# Designing a minibinder against TsaE

A loop phenylalanine is the most distinctive residue of this site, with a strand and both helices of the binder gathered around it. The target is the tRNA threonylcarbamoyladenosine biosynthesis protein TsaE from Gloeobacterales, and the binder is a 63-residue miniprotein. None of these binders has been made or assayed; all structures and outcomes are predictions.

Target sequence: MLPKTGVEPLVIRGECQILLPSLETWQIILPDASSTLQLGEDLTRTCVCPAILLLDGNLGAGKTTCVQGIARAAGITGPVTSPTFALIQEYPEGDPALVHIDLYRLAPEAVRELWLEEFWEQQVLVAIEWAERLRYLPEDYLRLQLQFWDPEGRRAMFEATGPRSAAWLARLARHYC

Starting binder: MRRVRFPDGAVFDLDDEEYEEYVEKQEELVEEYGVEPYDPDNYEAMMELIEFMREMQEERRRR

Folding the sequences together gives this model.
Amino acid sequence: MLPKTGVEPLVIRGECQILLPSLETWQIILPDASSTLQLGEDLTRTCVCPAILLLDGNLGAGKTTCVQGIARAAGITGPVTSPTFALIQEYPEGDPALVHIDLYRLAPEAVRELWLEEFWEQQVLVAIEWAERLRYLPEDYLRLQLQFWDPEGRRAMFEATGPRSAAWLARLARHYC
Amino acid sequence: MRRVRFPDGAVFDLDDEEYEEYVEKQEELVEEYGVEPYDPDNYEAMMELIEFMREMQEERRRR
């Protein structure tokens, strides 16, 4: 099928040929900001807490848009922004409750003095931007990397690291079938 | 109530109106100080935000 707008996405949707109980890697093309927002909503709808999402990508790659989708599906209203100069923003009113962490402005040695592990076992969804600054990662998390994709799209690349995140990723990918 | 925690250990529990004021002030500071990591001005911007939060909540408690 040839799009009439002159944009040719490489991968729009995966094939839904097998219902997998777990999945270790998956990727999808997000043609616009609306689809990035929808991905965030679908992440919330398919998660089982405790759930940890690590968000990687350059400035402007869509990490905060994804978190806004996450918050929307959790029923969180009002402004949802990156913590920026703060460190942690907690939204206990969400279903699931959301903990949004941004490590962008912290030096790696300063991150060592934080006790972020307190969130790993809570019945919440933890979303961490700039997670490469972390020294002490949980054993089981879902990693999402967002990259610019020409012209206004993004490529979302997922990596699961344990049985809970792999089951989460499988549920998410099936939603896109 | 939403909770905001800062790297220096400051913690604020905010109602909806306070949270909106916090977001607005933070956006103002980002425009003023920029987004560069490790900039010495990041600490000053953070402390300015913390002081704003303290003054905002103190003033609201007086009303």

That phenylalanine is target Phe85. Nearby, the binder's first strand pairs with the target strand running from Leu87 to Tyr91, while a binder loop meets target Tyr104 and Arg105. Each variant carries one binder substitution and is compared with the parent sequence, the best design so far.

## 1. p.Asn42Trp

Tryptophan in place of Asn42, in the binder's second helix, is predicted to destabilize the complex. Asparagine hydrogen-bonds to target Arg105. Tryptophan touches that arginine without the bond, instead bonding to the target's Thr84 backbone and lying against Phe85. Binder Gln26 also loses hydrogen bonds to the target backbone at Pro83 and Phe85, so the polar losses may outweigh the added packing.

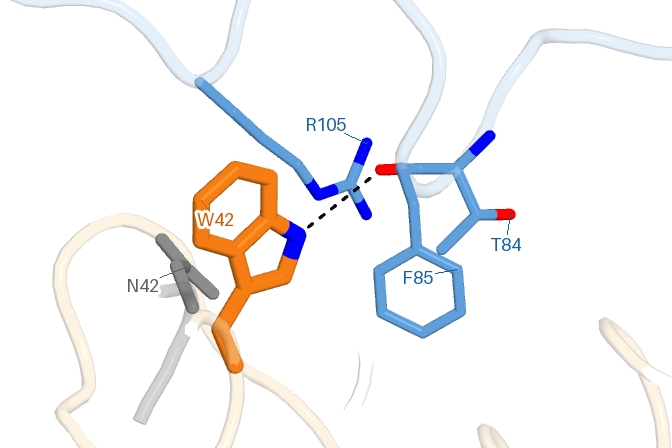
Binder p.Asn42Trp, with the old side chain gray, the new one orange, and target Thr84, Phe85 and Arg105 blue. Dashes in these pictures mark polar contacts in a single prediction; the text goes by what most predictions agree on, which may be fewer bonds.

## 2. p.Gln26Ile

With isoleucine replacing Gln26 in the first helix, the modelled interface deteriorates. The glutamine amide hydrogen-bonds to the target backbone at Ser82, Pro83 and Phe85. Isoleucine keeps contact with target Thr84, but its hydrocarbon side chain probably leaves those backbone groups unsatisfied.

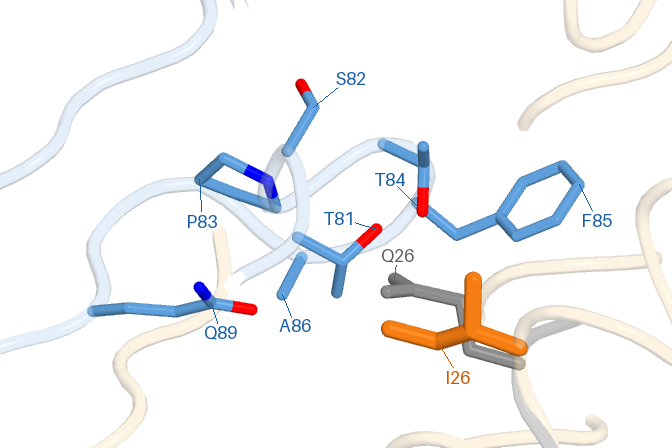
Binder p.Gln26Ile beside the target loop from Thr81 to Ala86.

## 3. p.Arg2Lys

Exchanging Arg2 for lysine in the first strand is predicted to stabilize the complex. Lysine keeps the salt bridge to target Glu93, the contact with Tyr91 and the hydrogen bond to the Thr77 backbone, and now also nestles against Glu93. It gives up a bond to the target's Pro79 backbone, where binder Tyr19 gains one. The slimmer cation may fit better here. This variant becomes the parent sequence.

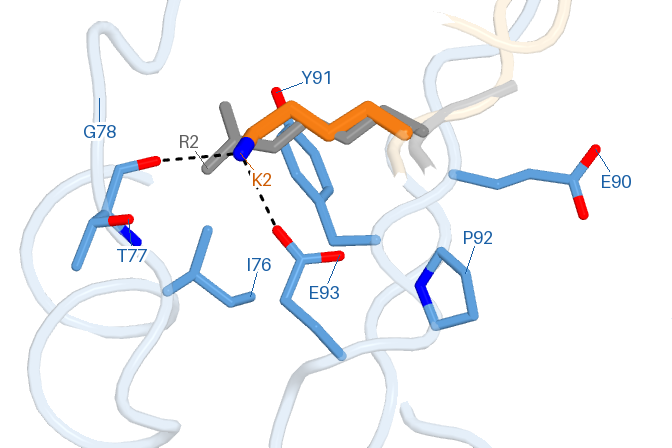
Binder p.Arg2Lys with target Thr77, Tyr91 and Glu93.

## 4. p.Met46Phe

The variant with phenylalanine for Met46, in the second helix, underperforms in silico. Either side chain only grazes target Phe85, so the new ring gains no real aromatic packing. The contacts do not explain the decline.

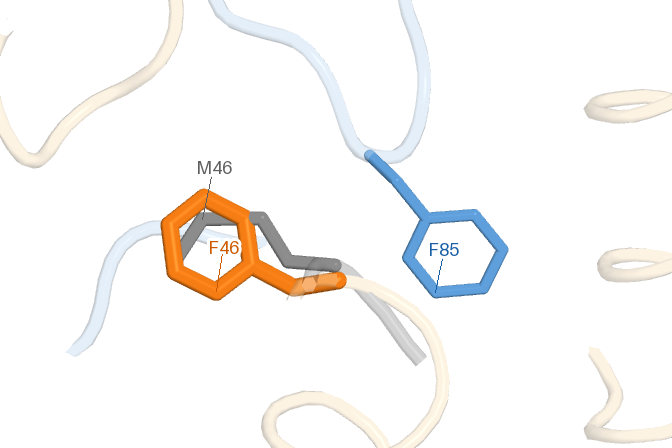
Binder p.Met46Phe near target Phe85.

## 5. p.Arg3Asn

Asparagine at strand position 3 is predicted to destabilize the complex. Like arginine, it contacts target Glu90 and pairs with it through the backbone. Asparagine's low preference for strands is one possible cause; binder Asn42 also loses contact with target Phe85.

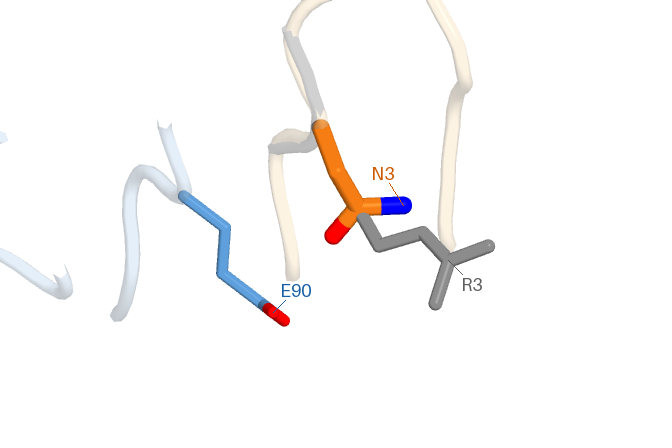
Binder p.Arg3Asn opposite target Glu90.

## 6. p.Lys2Asn

When Lys2 becomes asparagine, the modelled interface deteriorates. The short, neutral side chain still meets target Tyr91 but loses the Glu93 salt bridge and the bond to the Thr77 backbone. A new hydrogen bond from the binder's Met1 backbone to target Glu93 apparently cannot replace lysine's charge and reach.

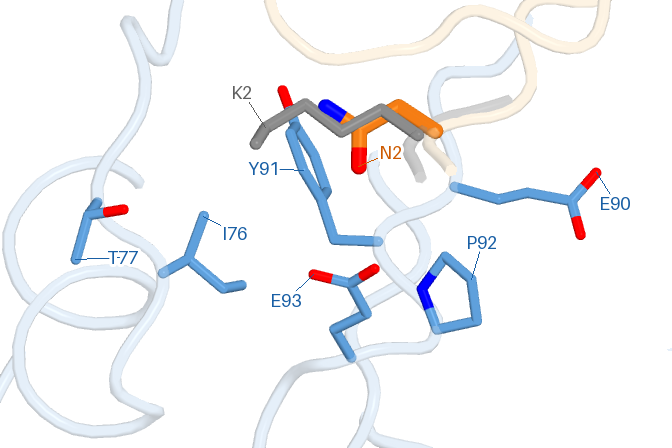
Binder p.Lys2Asn with target Thr77, Tyr91 and Glu93.

## 7. p.Arg3Tyr

Tyrosine in place of Arg3 performs about as well as the parent sequence in silico. Backbone pairing with target Glu90 persists, and the ring reaches target Pro92, while binder Gln26 loses its packing against target Thr84. Tyrosine suits strands, which may help it fit. Arg3 is retained.

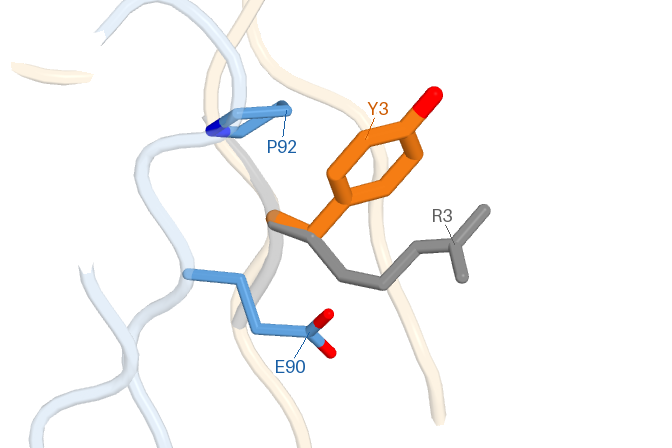
Binder p.Arg3Tyr alongside target Glu90 and Pro92.

## 8. p.Val4Phe

Replacing strand residue Val4 with phenylalanine is predicted to destabilize the complex severely. Valine only skims target Ala86, Ile88 and Gln89, whereas the ring presses against Ala86 and Gln89. Elsewhere, binder Lys2 and Tyr19 lose hydrogen bonds to target Thr77 and Tyr91, respectively, and binder Glu20 parts from target Pro79. The extra bulk probably pushes neighbouring contacts out of place.

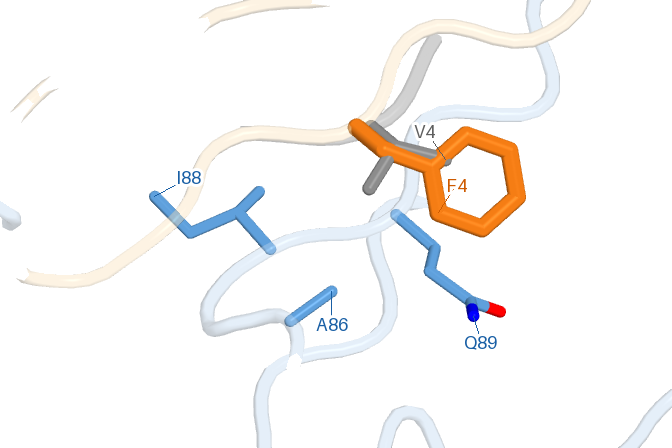
Binder p.Val4Phe with target Ala86, Ile88 and Gln89.

## 9. p.Arg5Met

Methionine for Arg5, further along the strand, underperforms in silico. Backbone pairing with target Leu87 and Ile88 survives, as does packing against Ile88, but the salt bridge to target Glu90 and the contact with Phe119 disappear. These losses may contribute, though they need not be the whole explanation.

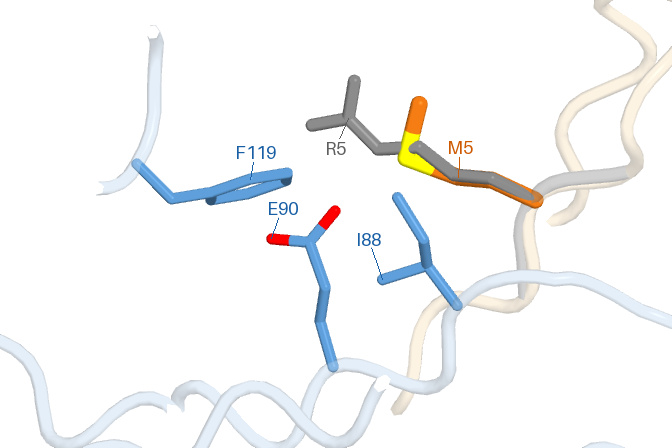
Binder p.Arg5Met with target Ile88, Glu90 and Phe119.

## 10. p.Pro37Leu

With leucine replacing Pro37 in the loop between the helices, the modelled interface deteriorates. Both residues rest against target Tyr104, so that contact offers no explanation. Proline's rigidity may help hold the binder loop in shape.

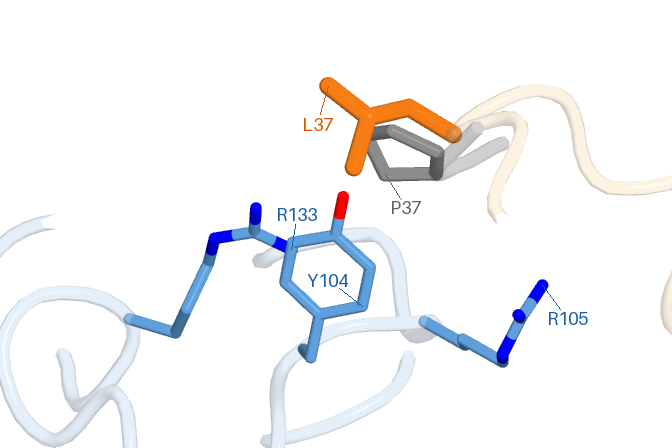
Binder p.Pro37Leu near target Tyr104, Arg105 and Arg133.

## 11. p.Arg3Leu

Leucine at position 3 is predicted to destabilize the complex. Its contacts with target Glu90 match arginine's, though binder Arg5 loses touch with target Phe119. Leucine is comfortable in strands, so strand preference alone cannot explain this position. Perhaps the long, polar-tipped arginine and tyrosine suit the surroundings of Glu90 better than the shorter leucine and asparagine.

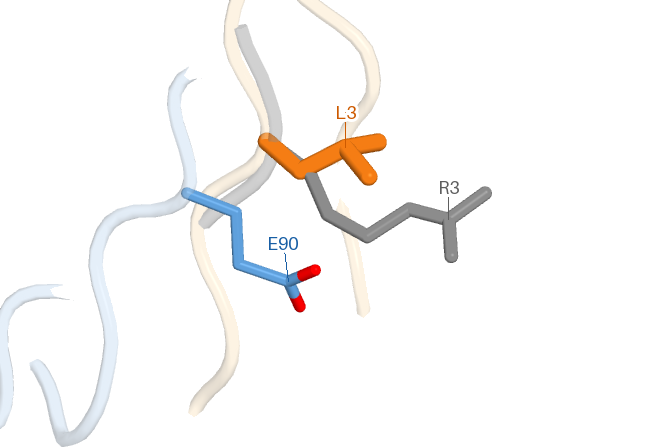
Binder p.Arg3Leu opposite target Glu90.

## 12. p.Asn42Met

Changing Asn42 to methionine gives a variant that underperforms in silico. Methionine lies against target Phe85 and Arg105 but lacks asparagine's hydrogen bond to Arg105, and the binder's Gly34 backbone loses its bond to that arginine too. As with tryptophan, extra nonpolar contact seems a poor trade for the small amide.

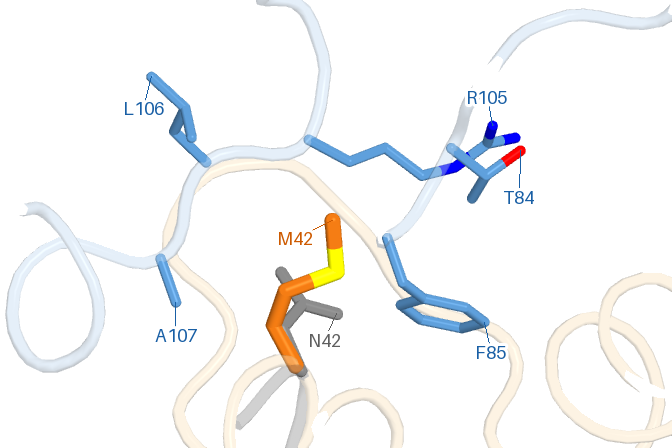
Binder p.Asn42Met with target Thr84, Phe85 and Arg105.

## 13. p.Tyr19Trp

With tryptophan replacing Tyr19 in the first helix, the modelled interface improves. Both residues lie against target Pro79 and hydrogen-bond to its backbone. Tyrosine's hydrogen bonds to target Gln89 and Tyr91 give way to packing against the same residues, suggesting that the broader indole covers this patch better. This variant, which also carries Lys2, becomes the parent sequence.

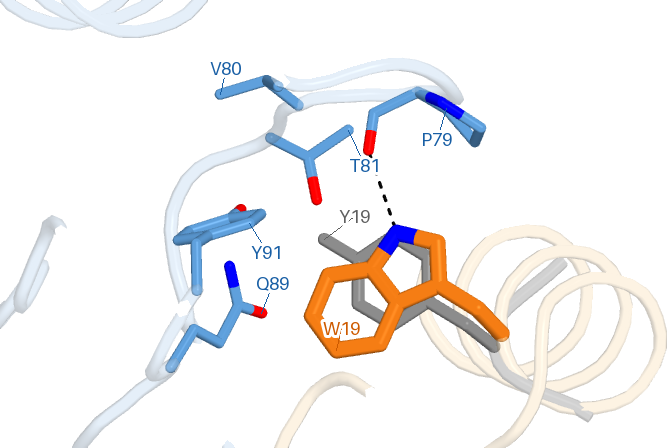
Binder p.Tyr19Trp with target Pro79, Gln89 and Tyr91.

## 14. p.Val35Ala

Alanine for loop residue Val35 leaves predicted stability essentially unchanged. This position bonds to target Tyr104 through its backbone, which probably explains why trimming the side chain matters little. The parent sequence keeps valine.

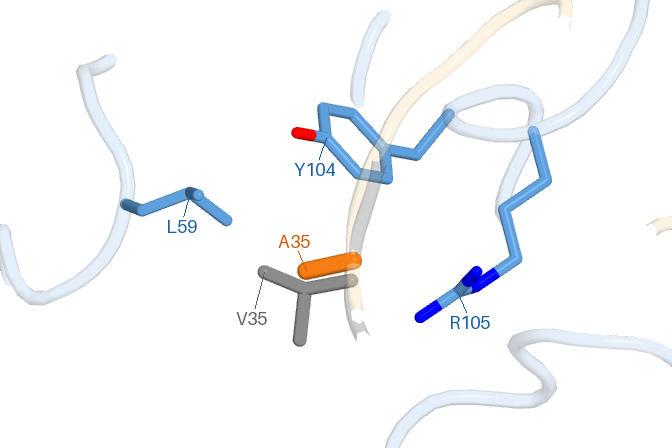
Binder p.Val35Ala near target Leu59, Tyr104 and Arg105.

## 15. p.Arg5Thr

Threonine at strand position 5 roughly matches the parent sequence in silico. Like methionine, it keeps the backbone pairing and the contact with target Ile88 while losing Glu90 and Phe119, so the salt bridge appears dispensable. Threonine's strong strand preference may compensate, although the two substitutions are made in different parent sequences. Arg5 stays.

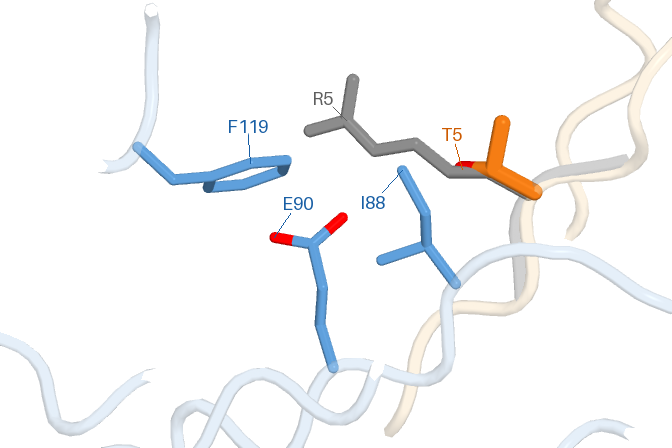
Binder p.Arg5Thr with target Ile88, Glu90 and Phe119.

## 16. p.Glu20Val

When Glu20 in the first helix becomes valine, the modelled interface holds steady. Both side chains lean on target Pro79, suggesting that this contact needs no charge. The substitution is not carried forward.

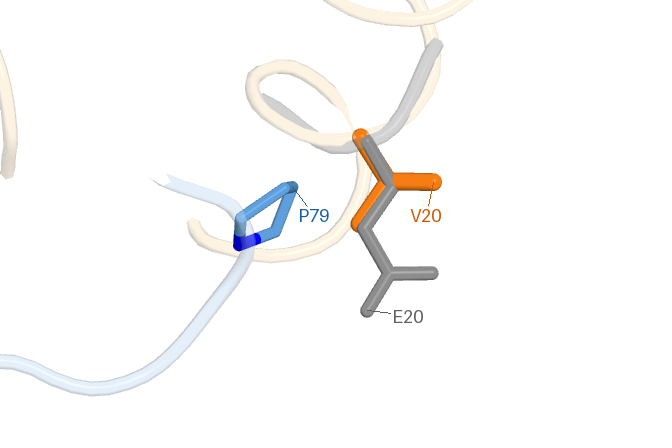
Binder p.Glu20Val beside target Pro79.

## What TsaE asks of a binder

The best design combines p.Arg2Lys and p.Tyr19Trp. It outperforms the starting binder in silico, and its interface is predicted with confidence.

Final binder: MKRVRFPDGAVFDLDDEEWEEYVEKQEELVEEYGVEPYDPDNYEAMMELIEFMREMQEERRRR

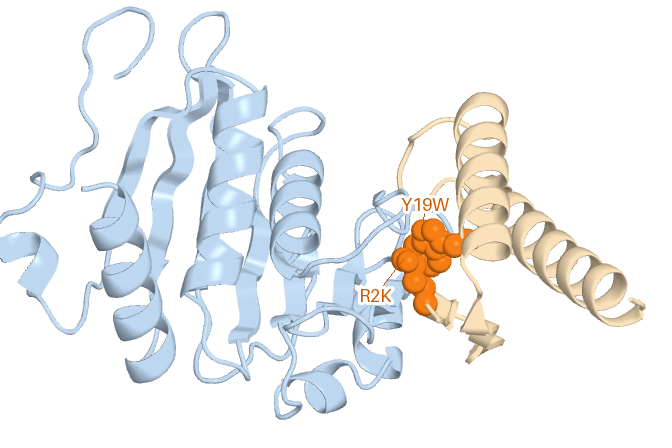
The final complex, with the target pale blue, the binder pale orange, and the substituted binder side chains Lys2 and Trp19 as orange spheres.

The predictions favor a binder strand paired with the target through positions 3 and 5, with lysine at position 2 reaching target Glu93 and tryptophan at position 19 covering target Pro79, Gln89 and Tyr91. Around target Phe85, where binder Phe6, Leu29, Val30 and Ala45 supply nonpolar contact, they favor keeping the amides: Gln26 for the target's loop backbone and Asn42 for its Arg105.

The modelled binder tolerates tyrosine at position 3, threonine at 5, valine at 20 and alanine at 35. The predictions disfavor asparagine at 2 or 3, leucine at 3 or 37, methionine at 5, phenylalanine at 46, hydrophobic replacements for either amide and, most strongly, a bulky ring in place of Val4.